Student: The target is a gamma-glutamylcyclotransferase AIG2-like domain-containing protein from Bacteria.
Target sequence: MVDEARNELLFSYGTLQLERVQLTSFGRVLEGEDDAMPGYHRTLIEITDPEVLRQSGERFHPIVAPSDDPSDEVAGKVFRITATELAAADRYEVADYQRVAVRLKSGKQAWVYIKA
Starting antibody, heavy-chain and light-chain variable domains, each numbered straight along its own chain: VH: EVKLVESGGGLVKPGGSLKLSCAASGFTLSLGIASWVRQTPEKRLEWVATIKKKNGVDYSLDSVKGRFTFFRDNARNTLYLQMSSLRSEDTAMYFCSRLYGFFGSTYWGQGTLVTVSS VL: DVLMTQTPLSLPVGLGDQASISCRSSQSVNLTPNIIYLEWYLQKPGQSPKLLIYKASFRASGVPDRFSGSGSGTDFTLKISRVEAEDLGVYYCFQDLHNPPTFGGGTKLEIK

Computed backbone of the complex, before any changes:
């Protein structure tokens, strides 16, 4: 698994965009580009967990779902990761989220965690 | 603010049943990974089950499979552990704990004592 | 099951001393060279365990910087640079890469 090719794309509209979250989650700073996910809308979940607040600096974290308005989009970053790193991210998939493939505004196909 | 409170422990004979509860407040259980952990009288810690999906346990120890049933009631924000066919080796303090996503944030309740004795 | 071996089992120290606790796993707990599923917990007398360190080296919320974790693969160390009275209790290492997740047997930090 060491030196595995970074062939997976993961889009984040949330805290994975923060370098400190990347370091704690993947042990490295990820290389990312700005992008957007069309056809989705975001809502906010209030976070009261002191560790999450300290690391993220954000009381409200986004969760996204398909939108009835095709002009809606959710801004974020797309990151290049390995298949093993994607599996590590999936360890935190919980009842309110699911991972799906989407086509980003750039035309890239990427993974994203959305409302289940 | 964040709080987990276990209840339902007690003294029971071998072969008996108990239902443990873990009531959560200050956060939403379905946004985190929930776990049951037990501590034996010898102070050994043993991970019993991981619950992250709505309709089942993601992992449980082989020694409790078929005897322990785990479920989450999102409306009550509460985890449950239904124990049956209890054995003396199930005697322990039972904790629930919760991990939030990528952040390594873990909260533990105070525990509830289960004693299985003749 | 992955065996987690802690040494020493009991560590008497003076207040203000440095303390060092070792944890060795029977298998690597690295998913990648950079992703390590190793945690340290402290259980004070009469309390539930509290997370100190996750991913081998990251301090949990509210944990003083006198605590530090290091290591990779199978060998891990928790250091306390200046022991205070509130640091006394039992320290456990824990791996969550391999099922079942497993704890070490504990190291009791106590006054010399």

Tutor: The structures here are computer models, and every verdict on binding is drawn from them; nothing was measured in a laboratory.

Student: Start with heavy-chain D58E. Asp58 sits in CDR-H2, and Glu keeps the negative charge on a slightly longer side chain. How does that design compare with the starting one?

Tutor: It is predicted to bind worse, so the starting design remains the best design so far. Asp58 has no lasting contact with the target, and the model cannot place Glu58 reliably. The charge is unchanged and no contact is seen to break, so the contacts leave this result unexplained.

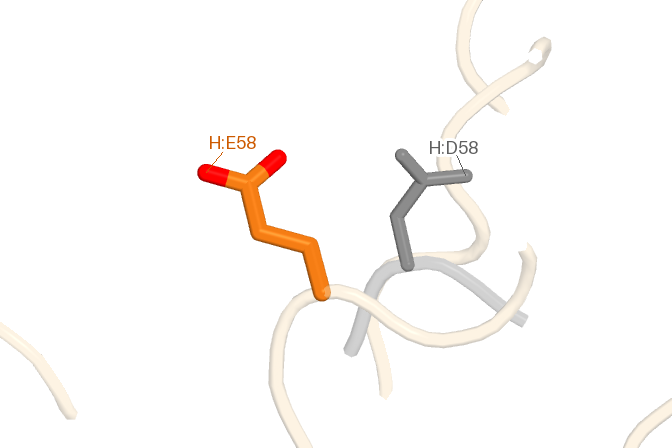
Heavy-chain D58E, with the old side chain in gray and the new one in orange; no target residue is close enough to be drawn in blue. Dashes in these pictures mark polar contacts in a single prediction; only those that persist from model to model count as bonds in the text.

Student: Next is heavy-chain F103N, in CDR-H3. It swaps a large aromatic ring for a small polar amide. What happens?

Tutor: The predicted effect is strongly negative, and the starting design is kept. Phe103 lies against the target's Thr15, Val21, Val52, Gln55, Ser56 and His61, while its backbone hydrogen-bonds to Gln55. Asn103 has no reliable modelled position. A likely reason is that a small, polar side chain cannot replace the broad nonpolar surface of the ring.

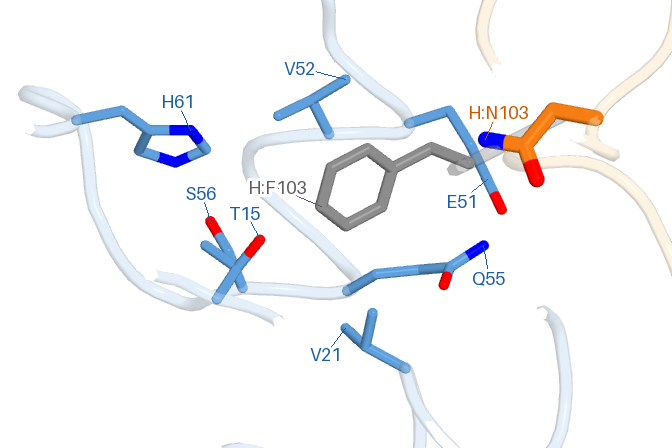
Heavy-chain F103N, laid onto the earlier design's pose, with target residues including Thr15, Val21, Val52, Gln55 and His61.

Student: Now heavy-chain L31H, in CDR-H1. Leu is purely hydrophobic, whereas His is a polar ring. Does the target accept it?

Tutor: This design is predicted to bind far worse than the starting one, which stays in place. Leu31 rests against the target's Ile45 and Asp96; the position of His31 is uncertain in the model. Perhaps the more polar ring is a poorer partner for Ile45.

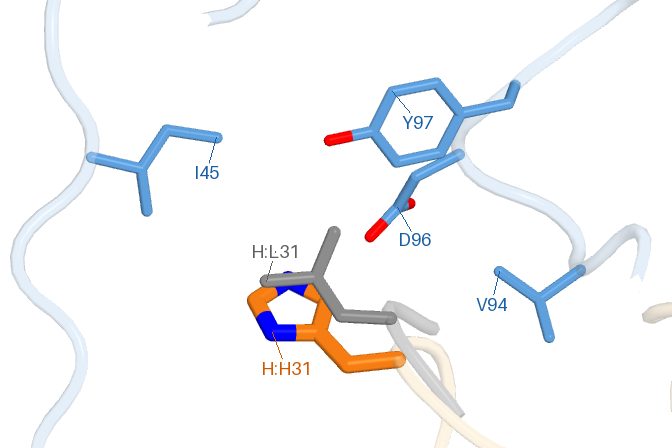
Heavy-chain L31H, with the target's Ile45, Val94, Asp96 and Tyr97.

Student: What about heavy-chain L31K at that same position? Lys is long, flexible and positively charged.

Tutor: Again the predicted effect is strongly negative, and the starting design is still the best design so far. Asp96 is close by, so a positive charge might look attractive, but the model gives Lys31 no dependable position and shows no salt bridge. Taken with L31H, this suggests that the hydrophobic contact with Ile45 matters more here than a possible charge pairing.

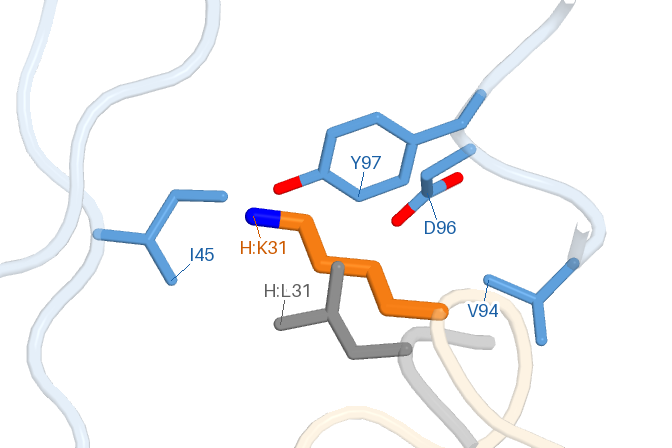
Heavy-chain L31K, laid onto the earlier design's pose, with the target's Ile45, Val94, Asp96 and Tyr97.

Student: Move to the light chain: S57H, in CDR-L2, puts a larger ring where there was a small hydroxyl side chain. Better or worse?

Tutor: Better, according to the prediction, so the design with light-chain His57 becomes the best design so far. Neither Ser57 nor His57 has a lasting contact with the target. The one new contact is elsewhere, where heavy-chain Lys52 now lies against the target's Val94. That is too little to explain the gain, so its cause stays open.

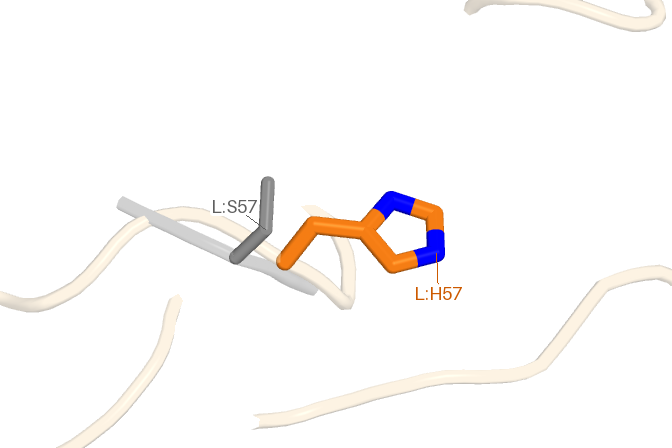
Light-chain S57H, with no target residue close enough to be drawn.

Student: With His57 in place, try light-chain L31Y, in CDR-L1. Tyr is bigger than Leu, and it adds an aromatic ring and a hydroxyl.

Tutor: That design is predicted to bind far worse, so the His57 design is kept. Leu31 touches the target's Thr84 and Ala88; Tyr31 touches both and adds Ala87. Away from the substitution, heavy-chain Lys52 loses its contact with Val94 and its backbone hydrogen bond with Ala95, and heavy-chain Tyr100 leaves Ile47. The larger side chain may disturb how the antibody sits, which would make its extra local contact a poor bargain.

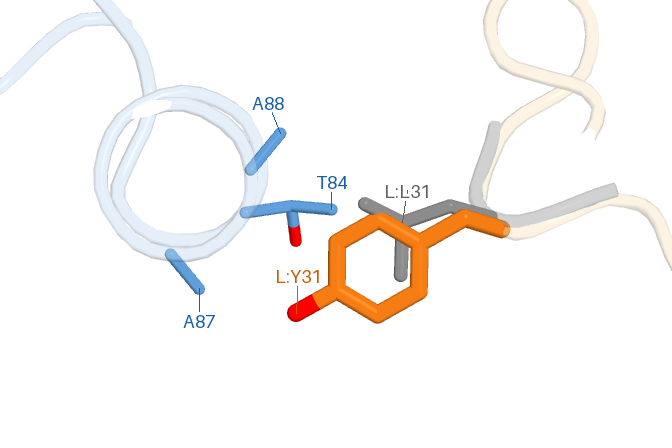
Light-chain L31Y, with the target's Thr84, Ala87 and Ala88.

Student: Then heavy-chain F27W, in CDR-H1, exchanges one aromatic side chain for a bulkier one. Does the added size help?

Tutor: No, the predicted effect is negative and large, and the His57 design remains the reference. Phe27 only grazes the target's Thr48 and Asp49, and Trp27 cannot be placed with confidence. Its extra bulk may fit poorly here, though the contacts do not settle the matter.

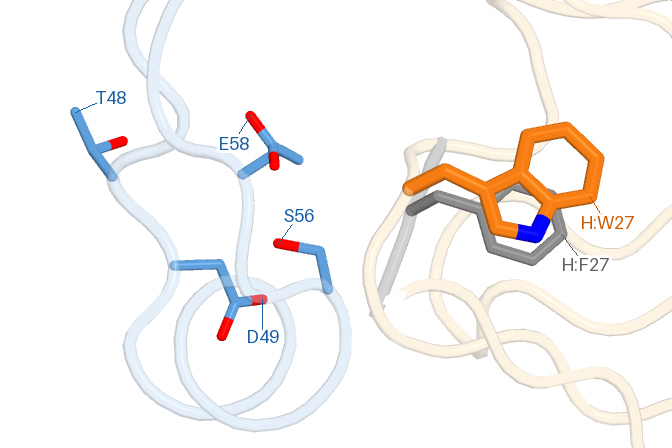
Heavy-chain F27W, with the target's Thr48, Asp49, Ser56 and Glu58.

Student: Light-chain Y54S is next. Tyr54 is a framework residue beside CDR-L2, and Ser keeps a hydroxyl but drops the ring. Is the hydroxyl enough?

Tutor: Apparently not: this design is predicted to bind far worse than the best design so far, which is unchanged. Tyr54 hydrogen-bonds to the target's Arg20 and lies against Thr24, whereas Ser54 has no lasting contact. The short side chain probably leaves that area uncovered. Heavy-chain Phe102 gains contacts with Phe26 and Ala89, but heavy-chain Leu31, Lys52 and Tyr100 lose theirs with Ile45, Val94 and Ile47.

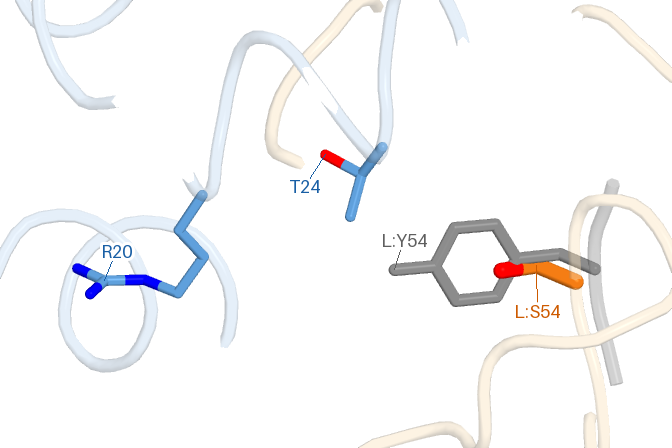
Light-chain Y54S, with the target's Arg20 and Thr24.

Student: Return to CDR-H3 with heavy-chain F103T. Thr is small, but it carries a methyl group as well as a hydroxyl. How does it do?

Tutor: It is predicted to bind far worse, and the His57 design stays. In that design Phe103 covers the target's Thr15, Val21, Val52, Gln55 and Ser56, and Thr103 has no trustworthy modelled position. As with Asn, the likely problem is the loss of a large aromatic surface.

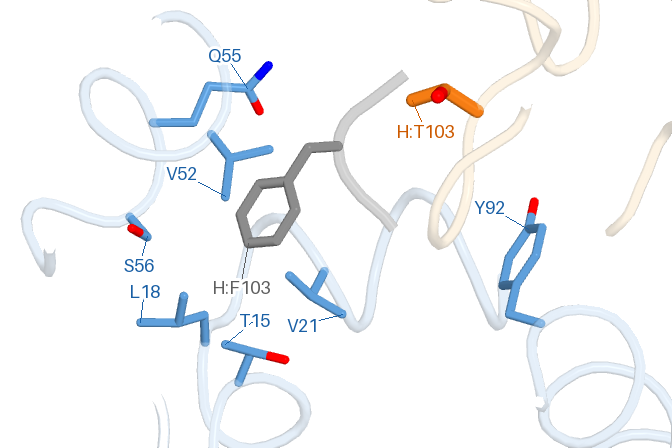
Heavy-chain F103T, laid onto the earlier design's pose, with target residues including Thr15, Val21, Val52, Gln55 and Ser56.

Student: And heavy-chain F103Y? This one keeps the ring and only adds a hydroxyl.

Tutor: The predicted effect is still negative, though not as severe as with Asn or Thr, and the best design so far does not change. Tyr103 hydrogen-bonds to the target's Thr15, touches Val52, Gln55 and His61, and keeps the backbone hydrogen bond to Gln55. It gives up Val21 and Ser56, and heavy-chain Lys52 loses Val94. Keeping the ring may limit the damage, while the added polar group seems to suit this largely nonpolar contact less well.

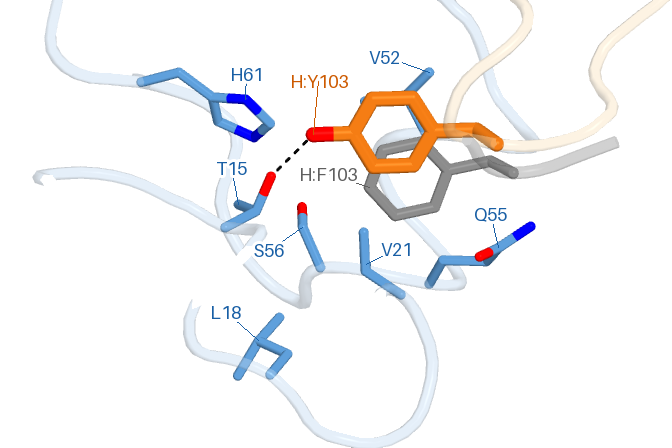
Heavy-chain F103Y, with target residues including Thr15, Val21, Val52, Gln55 and His61.

Student: Back to light-chain position 57, where the best design so far has His. What does H57F do, trading a polar ring for a hydrophobic one?

Tutor: The design is predicted to bind about as well as before, so His57 is retained. Neither side chain has a lasting contact with the target. Elsewhere, heavy-chain Lys54 gains Ala95, while Lys52 loses Val94 and Tyr100 loses Ile47. Since Phe57 does as well without the Lys52 contact, that contact is a doubtful explanation for the earlier gain from S57H.

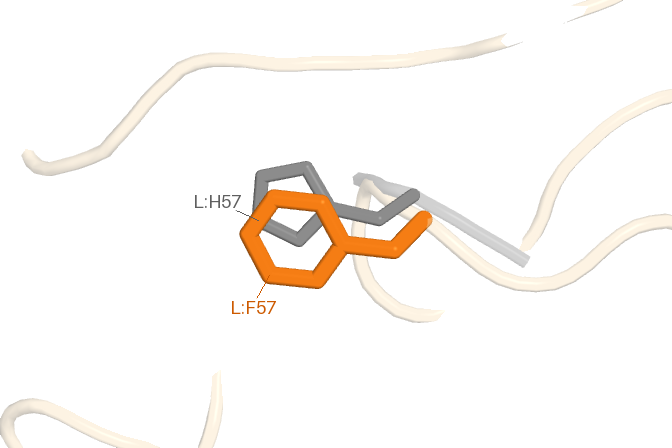
Light-chain H57F, with no target residue close enough to be drawn.

Student: Consider heavy-chain G32R, in CDR-H1. It replaces the smallest residue with a long, positively charged one. Is there room?

Tutor: Perhaps not, since the design is predicted to bind far worse, and the His57 design carries on. Gly32 lies at the edge of contact with the target's Val94, and Arg32 has no reliable modelled position. A long charged side chain next to a hydrophobic valine is a plausible source of trouble.

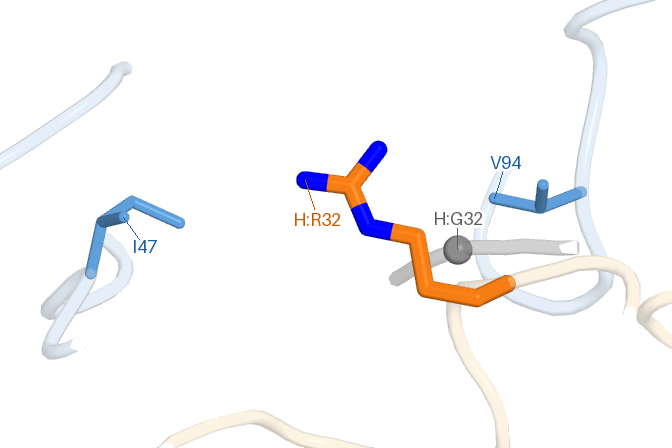
Heavy-chain G32R, laid onto the earlier design's pose, with the target's Ile47 and Val94.

Student: Heavy-chain G104F also starts from a glycine, this time in CDR-H3, and brings in a large aromatic ring. What is the result?

Tutor: It is predicted to bind far better, so the design with light-chain His57 and heavy-chain Phe104 is now the best design so far. Gly104 has no lasting contact, while Phe104 lies against the target's Tyr92. New contact between two aromatic side chains is a reasonable explanation. It outweighs two small losses in the model: heavy-chain Leu31 leaves Asp96, and heavy-chain Phe102 leaves Ser25.

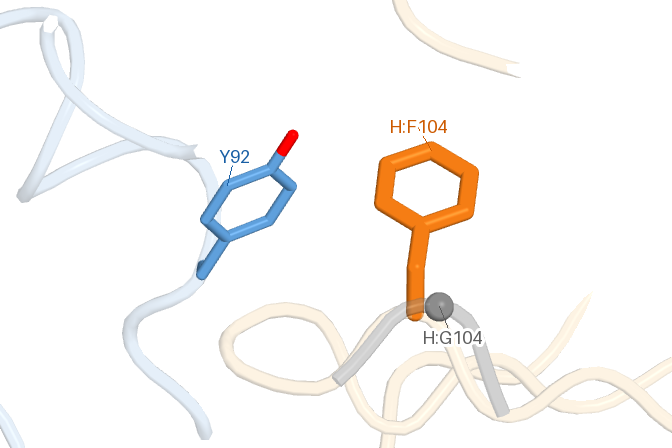
Heavy-chain G104F, with the target's Tyr92.

Student: On that design, heavy-chain R98E reverses a charge in CDR-H3. What follows?

Tutor: The predicted effect is strongly negative, and the Phe104 design is kept. Arg98 forms a salt bridge with the target's Asp49, and Glu98 has no lasting contact. Two negative charges would be expected to repel each other. Heavy-chain Tyr100 gains contact with Asp49, but heavy-chain Leu31 loses Ile45.

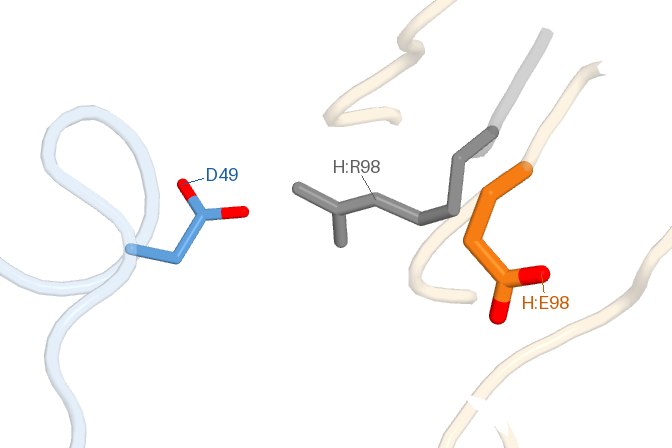
Heavy-chain R98E, with the target's Asp49.

Student: Light-chain L31Y was tried before Phe104 was present. What does it do on the current design?

Tutor: It is predicted to bind worse here too, though by a smaller margin than before, so Leu31 stays. Tyr31 again touches Thr84, Ala87 and Ala88, one residue more than Leu31. No contact is seen to be lost this time, so the contacts do not explain the drop.

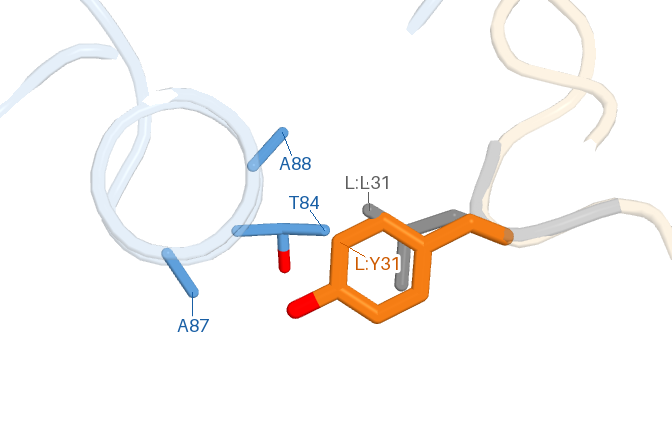
Light-chain L31Y, with the target's Thr84, Ala87 and Ala88.

Student: Which design comes out on top?

Tutor: The one that combines light-chain S57H and heavy-chain G104F. It is predicted to bind far better than the starting design.
Final sequences: VH: EVKLVESGGGLVKPGGSLKLSCAASGFTLSLGIASWVRQTPEKRLEWVATIKKKNGVDYSLDSVKGRFTFFRDNARNTLYLQMSSLRSEDTAMYFCSRLYGFFFSTYWGQGTLVTVSS VL: DVLMTQTPLSLPVGLGDQASISCRSSQSVNLTPNIIYLEWYLQKPGQSPKLLIYKAHFRASGVPDRFSGSGSGTDFTLKISRVEAEDLGVYYCFQDLHNPPTFGGGTKLEIK

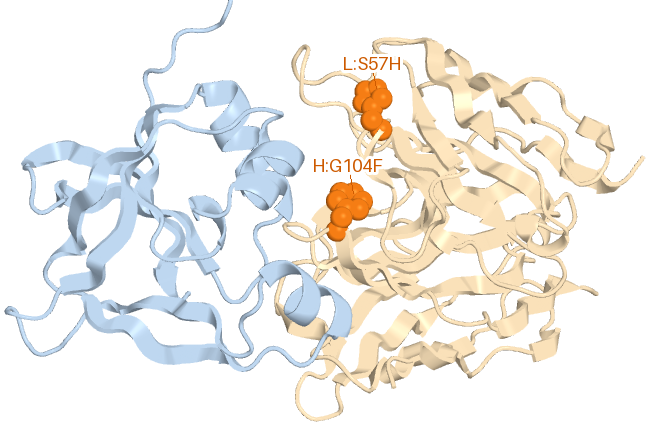
The whole final complex, with the target in pale blue, the antibody in pale orange, and the side chains that differ from the start as orange spheres.

Student: So what does this target want from a binder?

Tutor: Above all, the predictions favor a well-filled CDR-H3. Heavy-chain position 103 needs Phe against Thr15, Val21 and Val52: Tyr is a weaker substitute, and small polar Asn and Thr are much worse. Position 104 favors Phe over Gly, next to Tyr92. Position 98 favors positively charged Arg facing Asp49, and a negative charge there should be avoided.

In CDR-H1, position 31 favors hydrophobic Leu beside Ile45, not His or Lys. Phe27 is better left alone than enlarged to Trp, and Gly32 should not become Arg.

On the light chain, the predictions favor Tyr54 over Ser near Thr24, and Leu31 over Tyr near Thr84 and Ala88, even though Tyr touches more of the target. At position 57, His is preferred to Ser and Phe does about as well as His, for reasons the contacts do not show. The same caution applies to heavy-chain Asp58, which is favored over Glu without touching the target.